# Design review: a minibinder for an Enterobacteriaceae DNA-binding protein

The target is a DNA-binding protein from Enterobacteriaceae.

Target sequence: MSKKKFSVENEDLSTVRTSLLNSNLVRKLIMEMSDEDFNQVKDNLEKAIEQRNELKDSLAIIKKYMDDAGVTAEDVYREFGKKLQTGRKNDSGESNKYRYEYNGQIMYWSGQGRRPSVIAEAIKAGGSLDDFLISQGTSSSCSDYE

Starting binder sequence: SMSPAATHAIESLGYQATWLALIVKKSVAQGTVTRKKLEDLLKWTNFGIRMTKQELQTAIDNGMKEAERLFRMILSMFKKTRKKILDLMQ

Structure prediction before any mutation:
């Protein structure tokens, strides 16, 4: 795929969608295509439709068990949103080490740079930095501080 | 950096990986884990892995390093959930 397609893909999608909703344009396009191009378009479309249906099925199953377990969409947006906001460092194999609450919000700190005042005040009051460690299955980190 | 299509795929698959992880975690805490639930969740976790691998390969092929890193994170989230599910089915 060309770099140009990837960089403007969202605008291209809107244009393609609008054209595909026009039955006269679709008819003309299909009638003008070579057999080779038509077969490729047909194959591409079939594969995309199949993946769309599998996605719909997976979302229906997830929704069923979200309700059963009491997981809300807000829980999911919050959890994944936090990972996206810190994802630059997570891409290099680093993760945020600490979690704390500030003004009713869950905040994260990598352990690098200036220490958040909430953490600094807790340590001054006799607490430990280990009290803020994130338990995310990074076993070496957890075992170091138990 | 990231195209809008890559951003959409990252959000879609990232939300799914997060949903599955939270469902498994809360189901264990609530004692509502069943074999049927684990089999359903495993099926869709494996689907998420397949789709994330496809998106990862596309990001690699187009030299999109930021997207590549995020899809690797999402893939890791799915694989961690798969391991948990398989351990619970043991």
């Amino acid at each position: 795929m060309s770099k140009k397609k990837f960089s403007v893909e969202n605008e291209d999608l809107s244009t393609v969608r609008t054209s595909l909703l026009n039955s006269n344009l679709v008819r003309k396009l299909i009638m003008e295509m070579s057999d080779e191009d038509f077969n490729q378009v047909k194959d591409n479309l079939e594969k995309a439709i199949e993946q769309r249906n599998e996605l719909k099925d997976s979302l229906a199953i997830i929704k069923k068990y979200m309700d059963d377990a009491g997981v809300t969409a807000e829980d999911v947006y919050r959890e994944f949103g936090k990972k996206l906001q810190t994802g630059r460092k997570n891409d290099s194999g680093e993760s945020n080490k600490y979690r704390y609450e500030y003004n009713g919000q869950i905040m994260y700190w990598s352990g690098q740079g200036r220490r958040p005042s909430v953490i600094a005040e807790a340590i001054k009051a006799g607490g430990s930095l280990d009290d803020f460690l994130i338990s995310q299955g990074t076993s070496s980190s957890c075992s170091d501080y138990e | 950096s990231m195209s809008p299509a890559a951003t959409h795929a990252i959000e879609s698959l990232g939300y799914q990986a997060t949903w599955l992880a939270l469902i498994v975690k809360k189901s264990v805490a609530q004692g509502t884990v069943t074999r049927k639930k684990l089999e359903d969740l495993l099926k869709w976790t494996n689907f998420g892995i397949r789709m994330t691998k496809q998106e990862l390969q596309t990001a690699i092929d187009n030299g999109m390093k930021e997207a590549e890193r995020l899809f690797r994170m999402i893939l890791s989230m799915f694989k961690k959930t798969r391991k948990k599910i398989l351990d619970l089915m043991q």

All structures and effects on binding described here are computed, not measured.

## Contacts on the three binder helices

The first variant, p.Ile74Trp, leaves computed binding about level with the starting design. In binder helix 3, Ile74 rests against target Phe80. Tryptophan keeps that contact and also reaches target Lys83 and Leu84, but the pose shifts and binder Gln54 loses its hydrogen bond to target Gln51. The gains and losses may offset each other, and the starting design remains the incumbent.

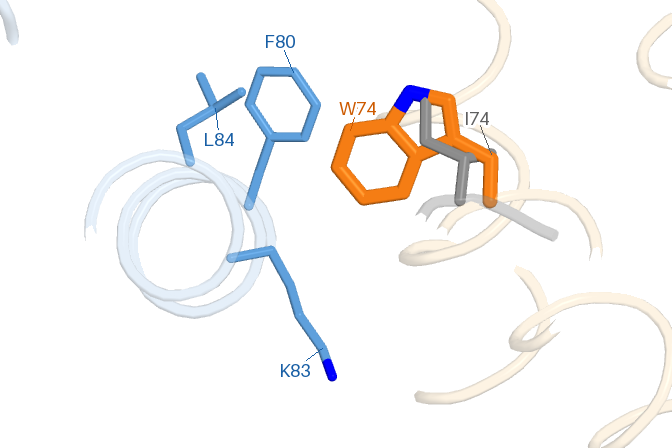
Substitution p.Ile74Trp, with the old side chain in gray, the new one in orange, and target Phe80, Lys83 and Leu84 in blue. These views use one predicted model apiece and draw its polar contacts as dashes; the text follows the consensus of the predictions, so the two can differ.

With p.Phe47Val, the design is predicted to bind worse. Phe47, in binder helix 2, lies across target Glu54, Leu55 and Ser58. The variant cannot be placed reliably on the target, so the valine's contacts are unknown. Losing the broad aromatic surface plausibly costs packing that this version of the binder relies on, and the substitution is dropped.

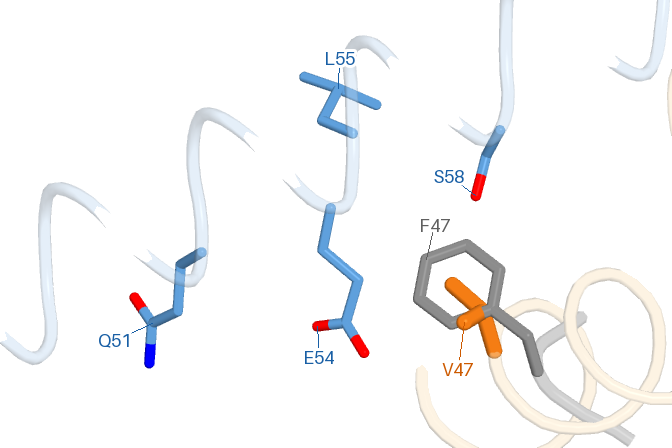
Substitution p.Phe47Val beside target Gln51, Glu54, Leu55 and Ser58.

The modelled interaction is essentially unchanged by p.Leu22Met. From binder helix 1, Leu22 meets target Val71, Asp75 and Val76. The longer, more flexible methionine retains these partners and adds target Glu79. Either hydrophobic side chain seems to cover the two valines adequately, and the incumbent keeps leucine.

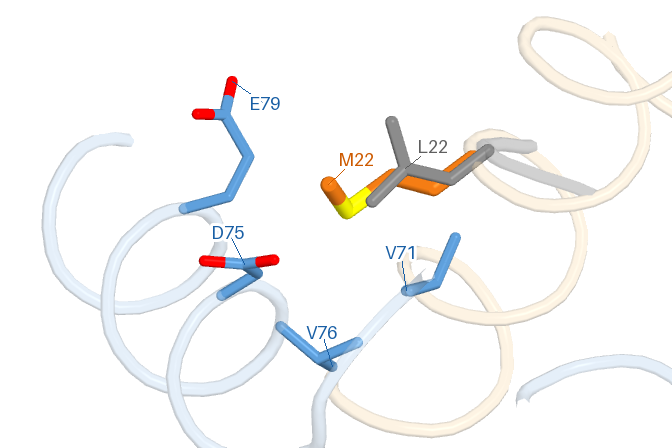
Substitution p.Leu22Met with target Val71, Asp75, Val76 and Glu79.

Next comes p.His8Arg, and computed binding goes up. His8, in binder helix 1, has no consistent target partner, and arginine only grazes target Asn10. Elsewhere, binder Leu22 gains contact with target Glu79, while binder Gln54 loses its hydrogen bond to target Gln51. These small changes do not clearly explain the gain. The variant becomes the incumbent.

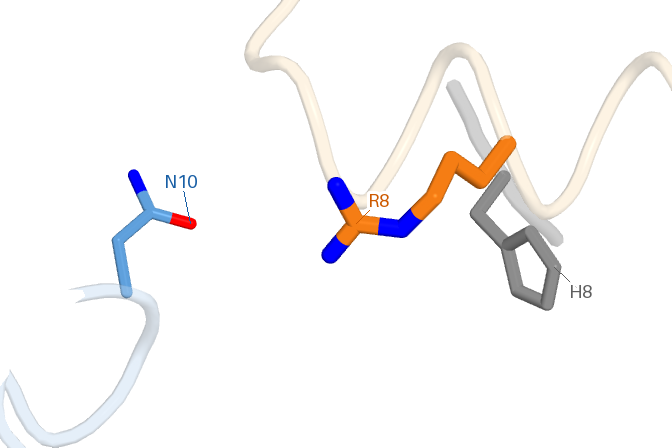
Substitution p.His8Arg shown with target Asn10.

On that background, p.Trp44Ala makes the modelled interaction stronger. Trp44, in binder helix 2, contacts target Glu54, Asp57, Ser58 and Ile61, whereas alanine touches only Ser58 and Ile61. The hydrogen bond from binder Gln54 to target Gln51 returns, and one from binder Arg69 to the backbone of target Gly87 disappears. One reading is that the bulky indole fits poorly against this largely polar stretch of helix, while a methyl group lets the surfaces settle together. Ala44 joins Arg8 in the incumbent.

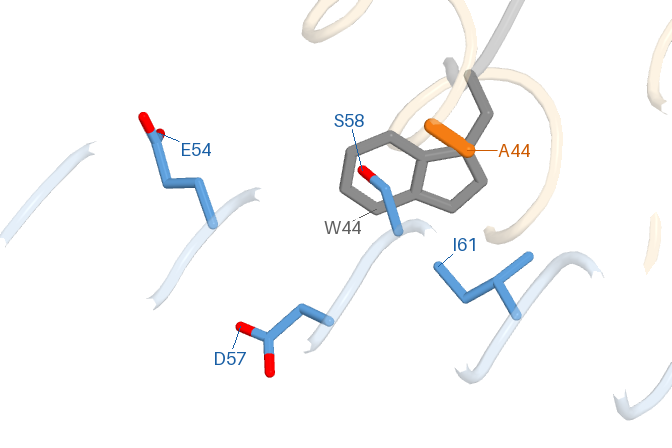
Substitution p.Trp44Ala facing target Glu54, Asp57, Ser58 and Ile61.

## Along the target helix from Ser58 to Tyr65

The p.Gln16Ile variant is predicted to bind about as well as the incumbent. At this site in binder helix 1, both side chains lie against target Leu59 and Ile62. Binder Arg69 regains its hydrogen bond to the target Gly87 backbone, and binder Phe47 loses contact with target Ser58. Isoleucine looks the closer chemical match for two aliphatic partners, but glutamine's methylene groups may already serve that purpose. Gln16 stays.

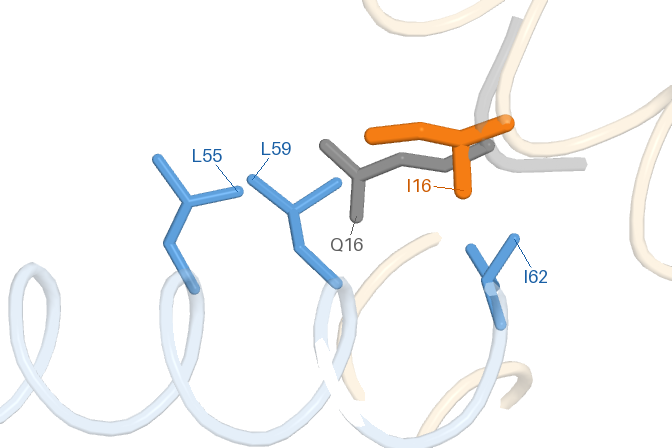
Substitution p.Gln16Ile with target Leu55, Leu59 and Ile62.

With p.Ala44Val, computed binding holds steady. Valine preserves alanine's contacts with target Ser58 and Ile61 and extends to Ile62. Taken with the tryptophan result, this suggests that the site suits a compact nonpolar side chain without requiring the smallest one. The incumbent retains alanine.

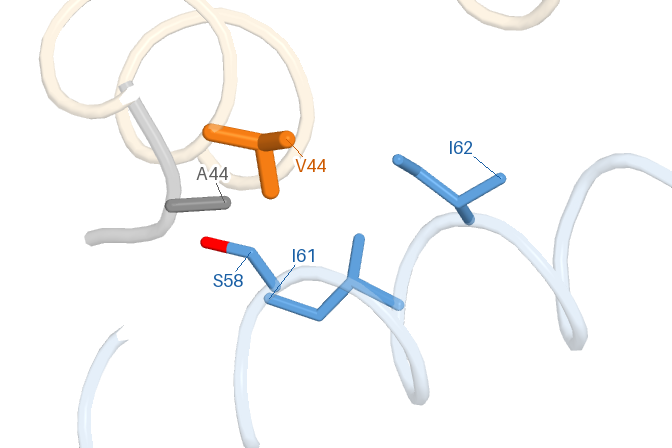
Substitution p.Ala44Val against target Ser58, Ile61 and Ile62.

Substitution p.Lys36Met makes no appreciable difference to the modelled interaction. Lys36, in binder helix 2, only brushes target Tyr65, and methionine does the same. The position is probably too peripheral for a nonpolar side chain to take advantage of the aromatic ring, and lysine is kept.

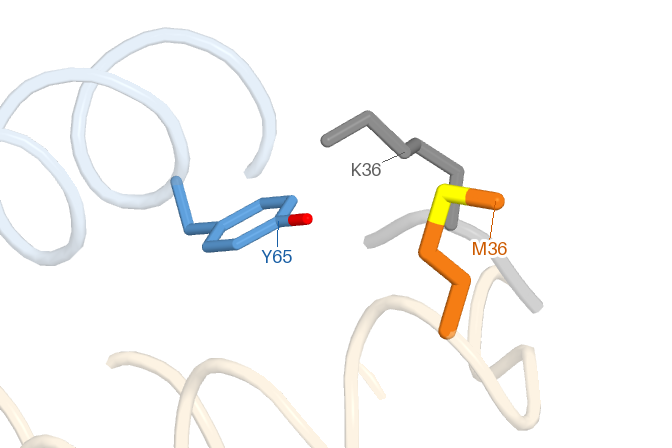
Substitution p.Lys36Met near target Tyr65.

## The binder's amino-terminal region

For p.Ser3Leu, predicted binding is about the same. Ser3 sits in the loop before binder helix 1 and makes marginal contact with target Glu9. Leucine finds no lasting partner, so its added hydrophobic surface apparently goes unused. The substitution is not carried forward.

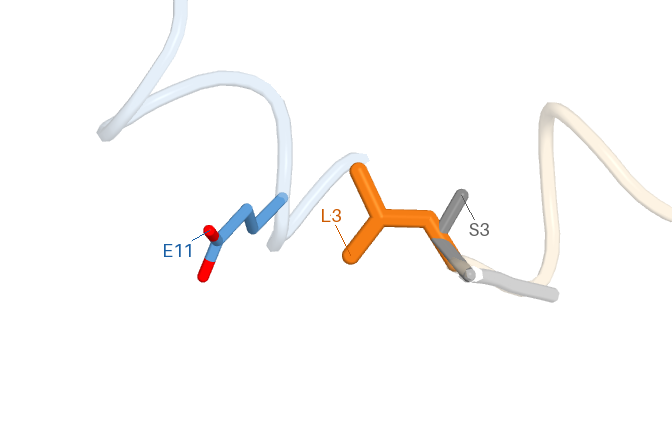
Substitution p.Ser3Leu with target Glu11, the old binder superimposed on the new pose.

Introducing p.Arg8Ile leaves computed binding roughly where it was. In the incumbent, Arg8 lightly touches target Asn10 and Leu13, while isoleucine has no persistent target contact. Arg8 stays, but the tie suggests that neither its charge nor those glancing contacts are needed in this background.

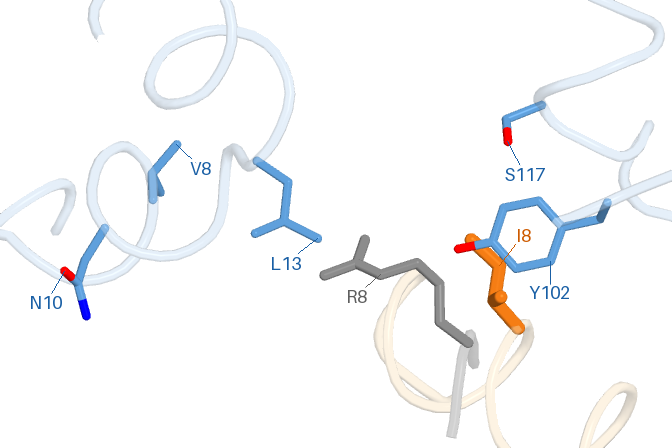
Substitution p.Arg8Ile with target Val8, Asn10, Leu13, Tyr102 and Ser117.

The p.Pro4Asp variant is predicted to bind neither better nor worse. Pro4, at the start of binder helix 1, skims target Asn10, and aspartate gives up even that contact. Both residues are commonly accommodated in the first turn of a helix, which may explain the tolerance. Proline is retained.

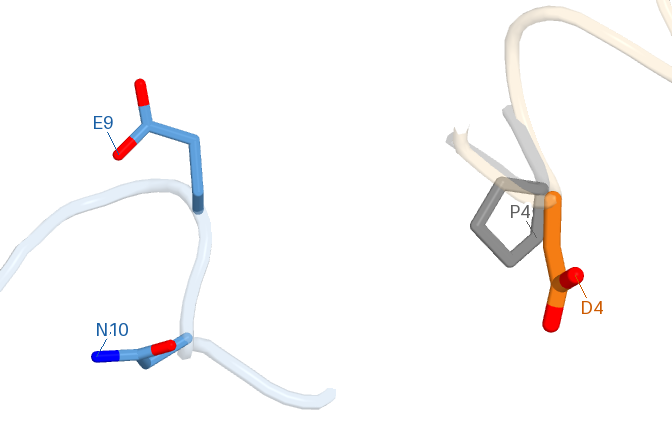
Substitution p.Pro4Asp shown with target Glu9 and Asn10.

## The target-facing sides of helices 1 and 2

Applied to the current incumbent, p.Phe47Val has little effect on computed binding. Valine keeps phenylalanine's contacts with target Glu54 and Ser58 but does not reach Leu55. Binder Met51 moves from target Gln51 to Leu55, perhaps filling the gap. Binder Gln54 loses its hydrogen bond to target Gln51, while binder Arg69 gains one to the target Gly87 backbone.

The same substitution lowers computed binding in the starting design, so the need for the ring appears to depend on context. Ala44, about one helical turn away, is a plausible cause, although the two backgrounds also differ at binder position 8. Phe47 stays.

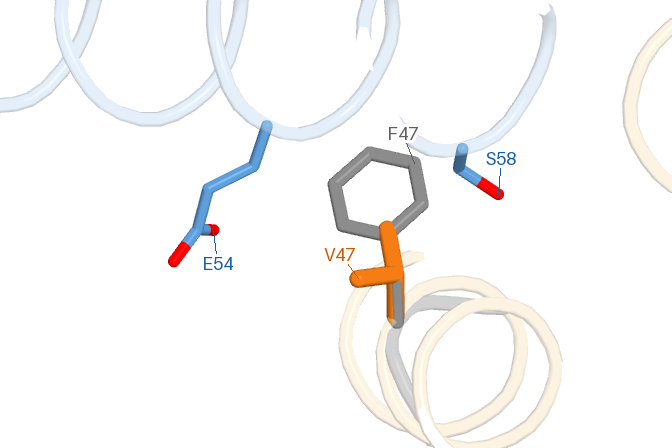
Substitution p.Phe47Val with target Glu54 and Ser58, the old binder overlaid on the new pose.

With p.Thr18Met, the modelled interaction is about as strong as before. Thr18, in binder helix 1, contacts target Val76, Glu79 and Phe80. Methionine keeps Val76 and Phe80, but binder Tyr15 and Ile74 both lose touch with that phenylalanine. The longer side chain may simply take over packing that its neighbours supplied, and it is not adopted.

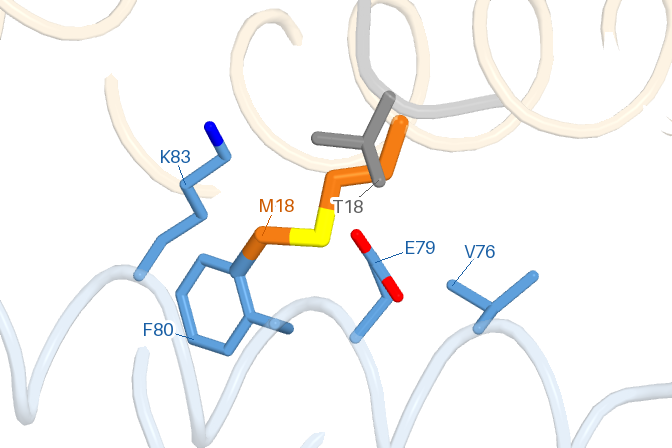
Substitution p.Thr18Met among target Val76, Glu79, Phe80 and Lys83.

Computed binding is similarly unmoved by p.Arg8Lys. Lysine preserves the positive charge but loses arginine's faint contacts with target Asn10 and Leu13. The pose shifts, and binder Arg69 gains a hydrogen bond to the target Gly87 backbone and contact with target Arg88. Arginine, which stays, thus ties with both lysine and isoleucine, and its advantage over histidine remains unexplained.

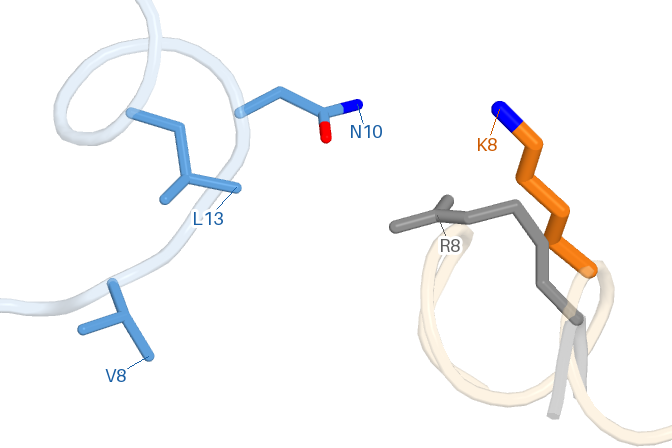
Substitution p.Arg8Lys with target Val8, Asn10 and Leu13.

The p.Trp19Ala variant is predicted to bind better. In the incumbent, Trp19 of binder helix 1 sits against target Ile62 and Val76, and alanine retains only Val76. One turn away, binder Tyr15 gains target Met66 and Ala73 while leaving Phe80. Binder Gln54 also loses its hydrogen bond to target Gln51.

Tryptophan is chemically compatible with this hydrophobic patch, so shape is the likelier issue. Removing the indole may give Tyr15 room to settle against the target helices. The variant becomes the incumbent, carrying Arg8 and Ala44 with it.

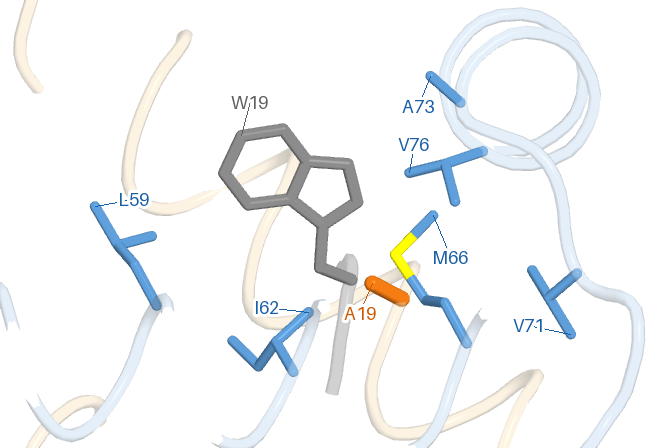
Substitution p.Trp19Ala among target Leu59, Ile62, Met66, Val71, Ala73 and Val76.

## Polar positions at the terminus and around target Tyr65

Substitution p.Ser1Asn leaves predicted binding effectively level. Neither serine nor asparagine makes a sustained target contact from the tip of the binder's opening loop. Exchanging one small polar residue for another here probably leaves the interface undisturbed, and Ser1 remains.

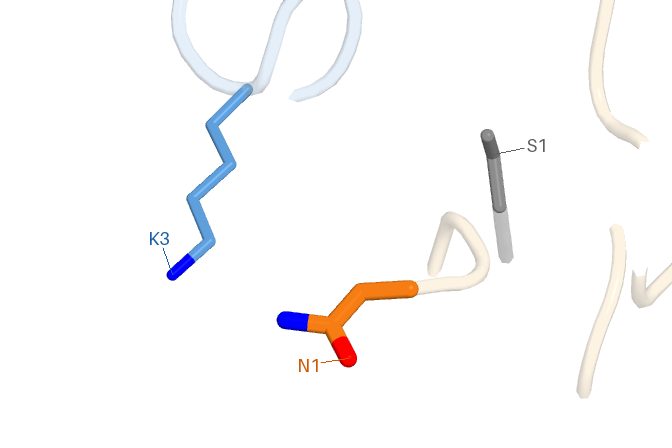
Substitution p.Ser1Asn with target Lys3, the old binder superimposed on the new pose.

After p.Lys37Met, the modelled interaction is much the same. Lys37, in binder helix 2, lies against target Tyr65 and forms a salt bridge with target Asp68. Methionine maintains the ring contact but cannot form the ion pair. The salt bridge may contribute little, or nonpolar packing may compensate for its loss. The incumbent keeps lysine.

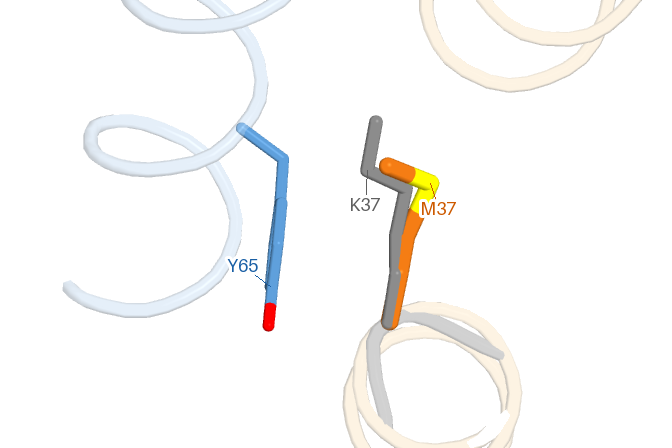
Substitution p.Lys37Met beside target Tyr65, the old binder overlaid on the new pose.

With p.Asp40Val, computed binding shows no clear change. Asp40, also in binder helix 2, contacts target Ile61 and Tyr65 and hydrogen-bonds to the tyrosine. Valine touches only Ile61. A better hydrophobic match to that isoleucine could balance the lost polar interaction. The substitution is not retained.

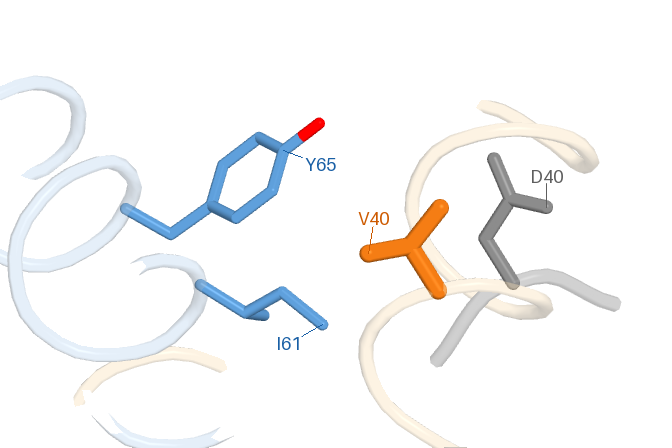
Substitution p.Asp40Val with target Ile61 and Tyr65.

## The interface as a whole

The top-ranked design carries p.His8Arg + p.Trp19Ala + p.Trp44Ala. It is predicted to bind far better than the starting design, and its interface is modelled with confidence.

Final binder sequence: SMSPAATRAIESLGYQATALALIVKKSVAQGTVTRKKLEDLLKATNFGIRMTKQELQTAIDNGMKEAERLFRMILSMFKKTRKKILDLMQ

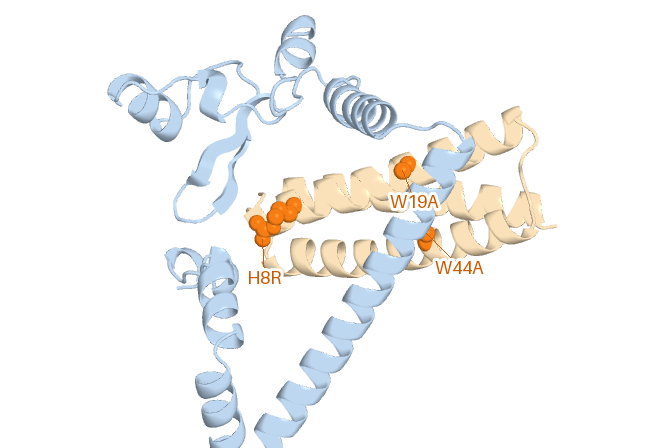
The whole final complex, with the target in pale blue, the binder in pale orange and side chains that differ from the start as orange spheres.

The predictions favor a binder that covers the target's hydrophobic helical surface from Leu55 to Phe80. Binder helix 1 supplies much of the packing. Its Tyr15 meets target Met66, Ala73, Val76 and Tyr77, its Gln16, Leu20 and Ile23 gather around target Ile62, and its Thr18, Ala19 and Leu22 surround target Val76. On binder helix 2, Lys37, Asp40 and Leu41 flank target Tyr65, Ala44 faces target Ser58 and Ile61, and Phe47 covers target Glu54, Leu55 and Ser58. Binder helix 3 adds Met73, Ile74 and Met77 around target Phe80 and Lys83. Polar links include binder Gln30 to the target Ala69 backbone and binder Arg50 to target Glu54. Several of these positions, including binder Tyr15, Leu20 and Ile23, are never varied, so their importance is inferred from contacts alone.

The clearest predicted preference is for small side chains at two buried-looking binder sites: alanine at 19, and alanine or valine at 44. Tryptophan is best avoided at both, even though it touches more of the target. Position 22 accepts leucine or methionine, and position 16 glutamine or isoleucine. Phenylalanine is the safer choice at 47, since valine is tolerated in only one of two backgrounds. At position 8, arginine is favored over histidine, with lysine and isoleucine comparable to arginine. The predictions offer no reward for extra hydrophobic character at binder positions 3, 36, 37 or 40, or for larger side chains at 18 or 74. They favor a close fit between the helices, with compact residues at 19 and 44 leaving room for their neighbours to pack.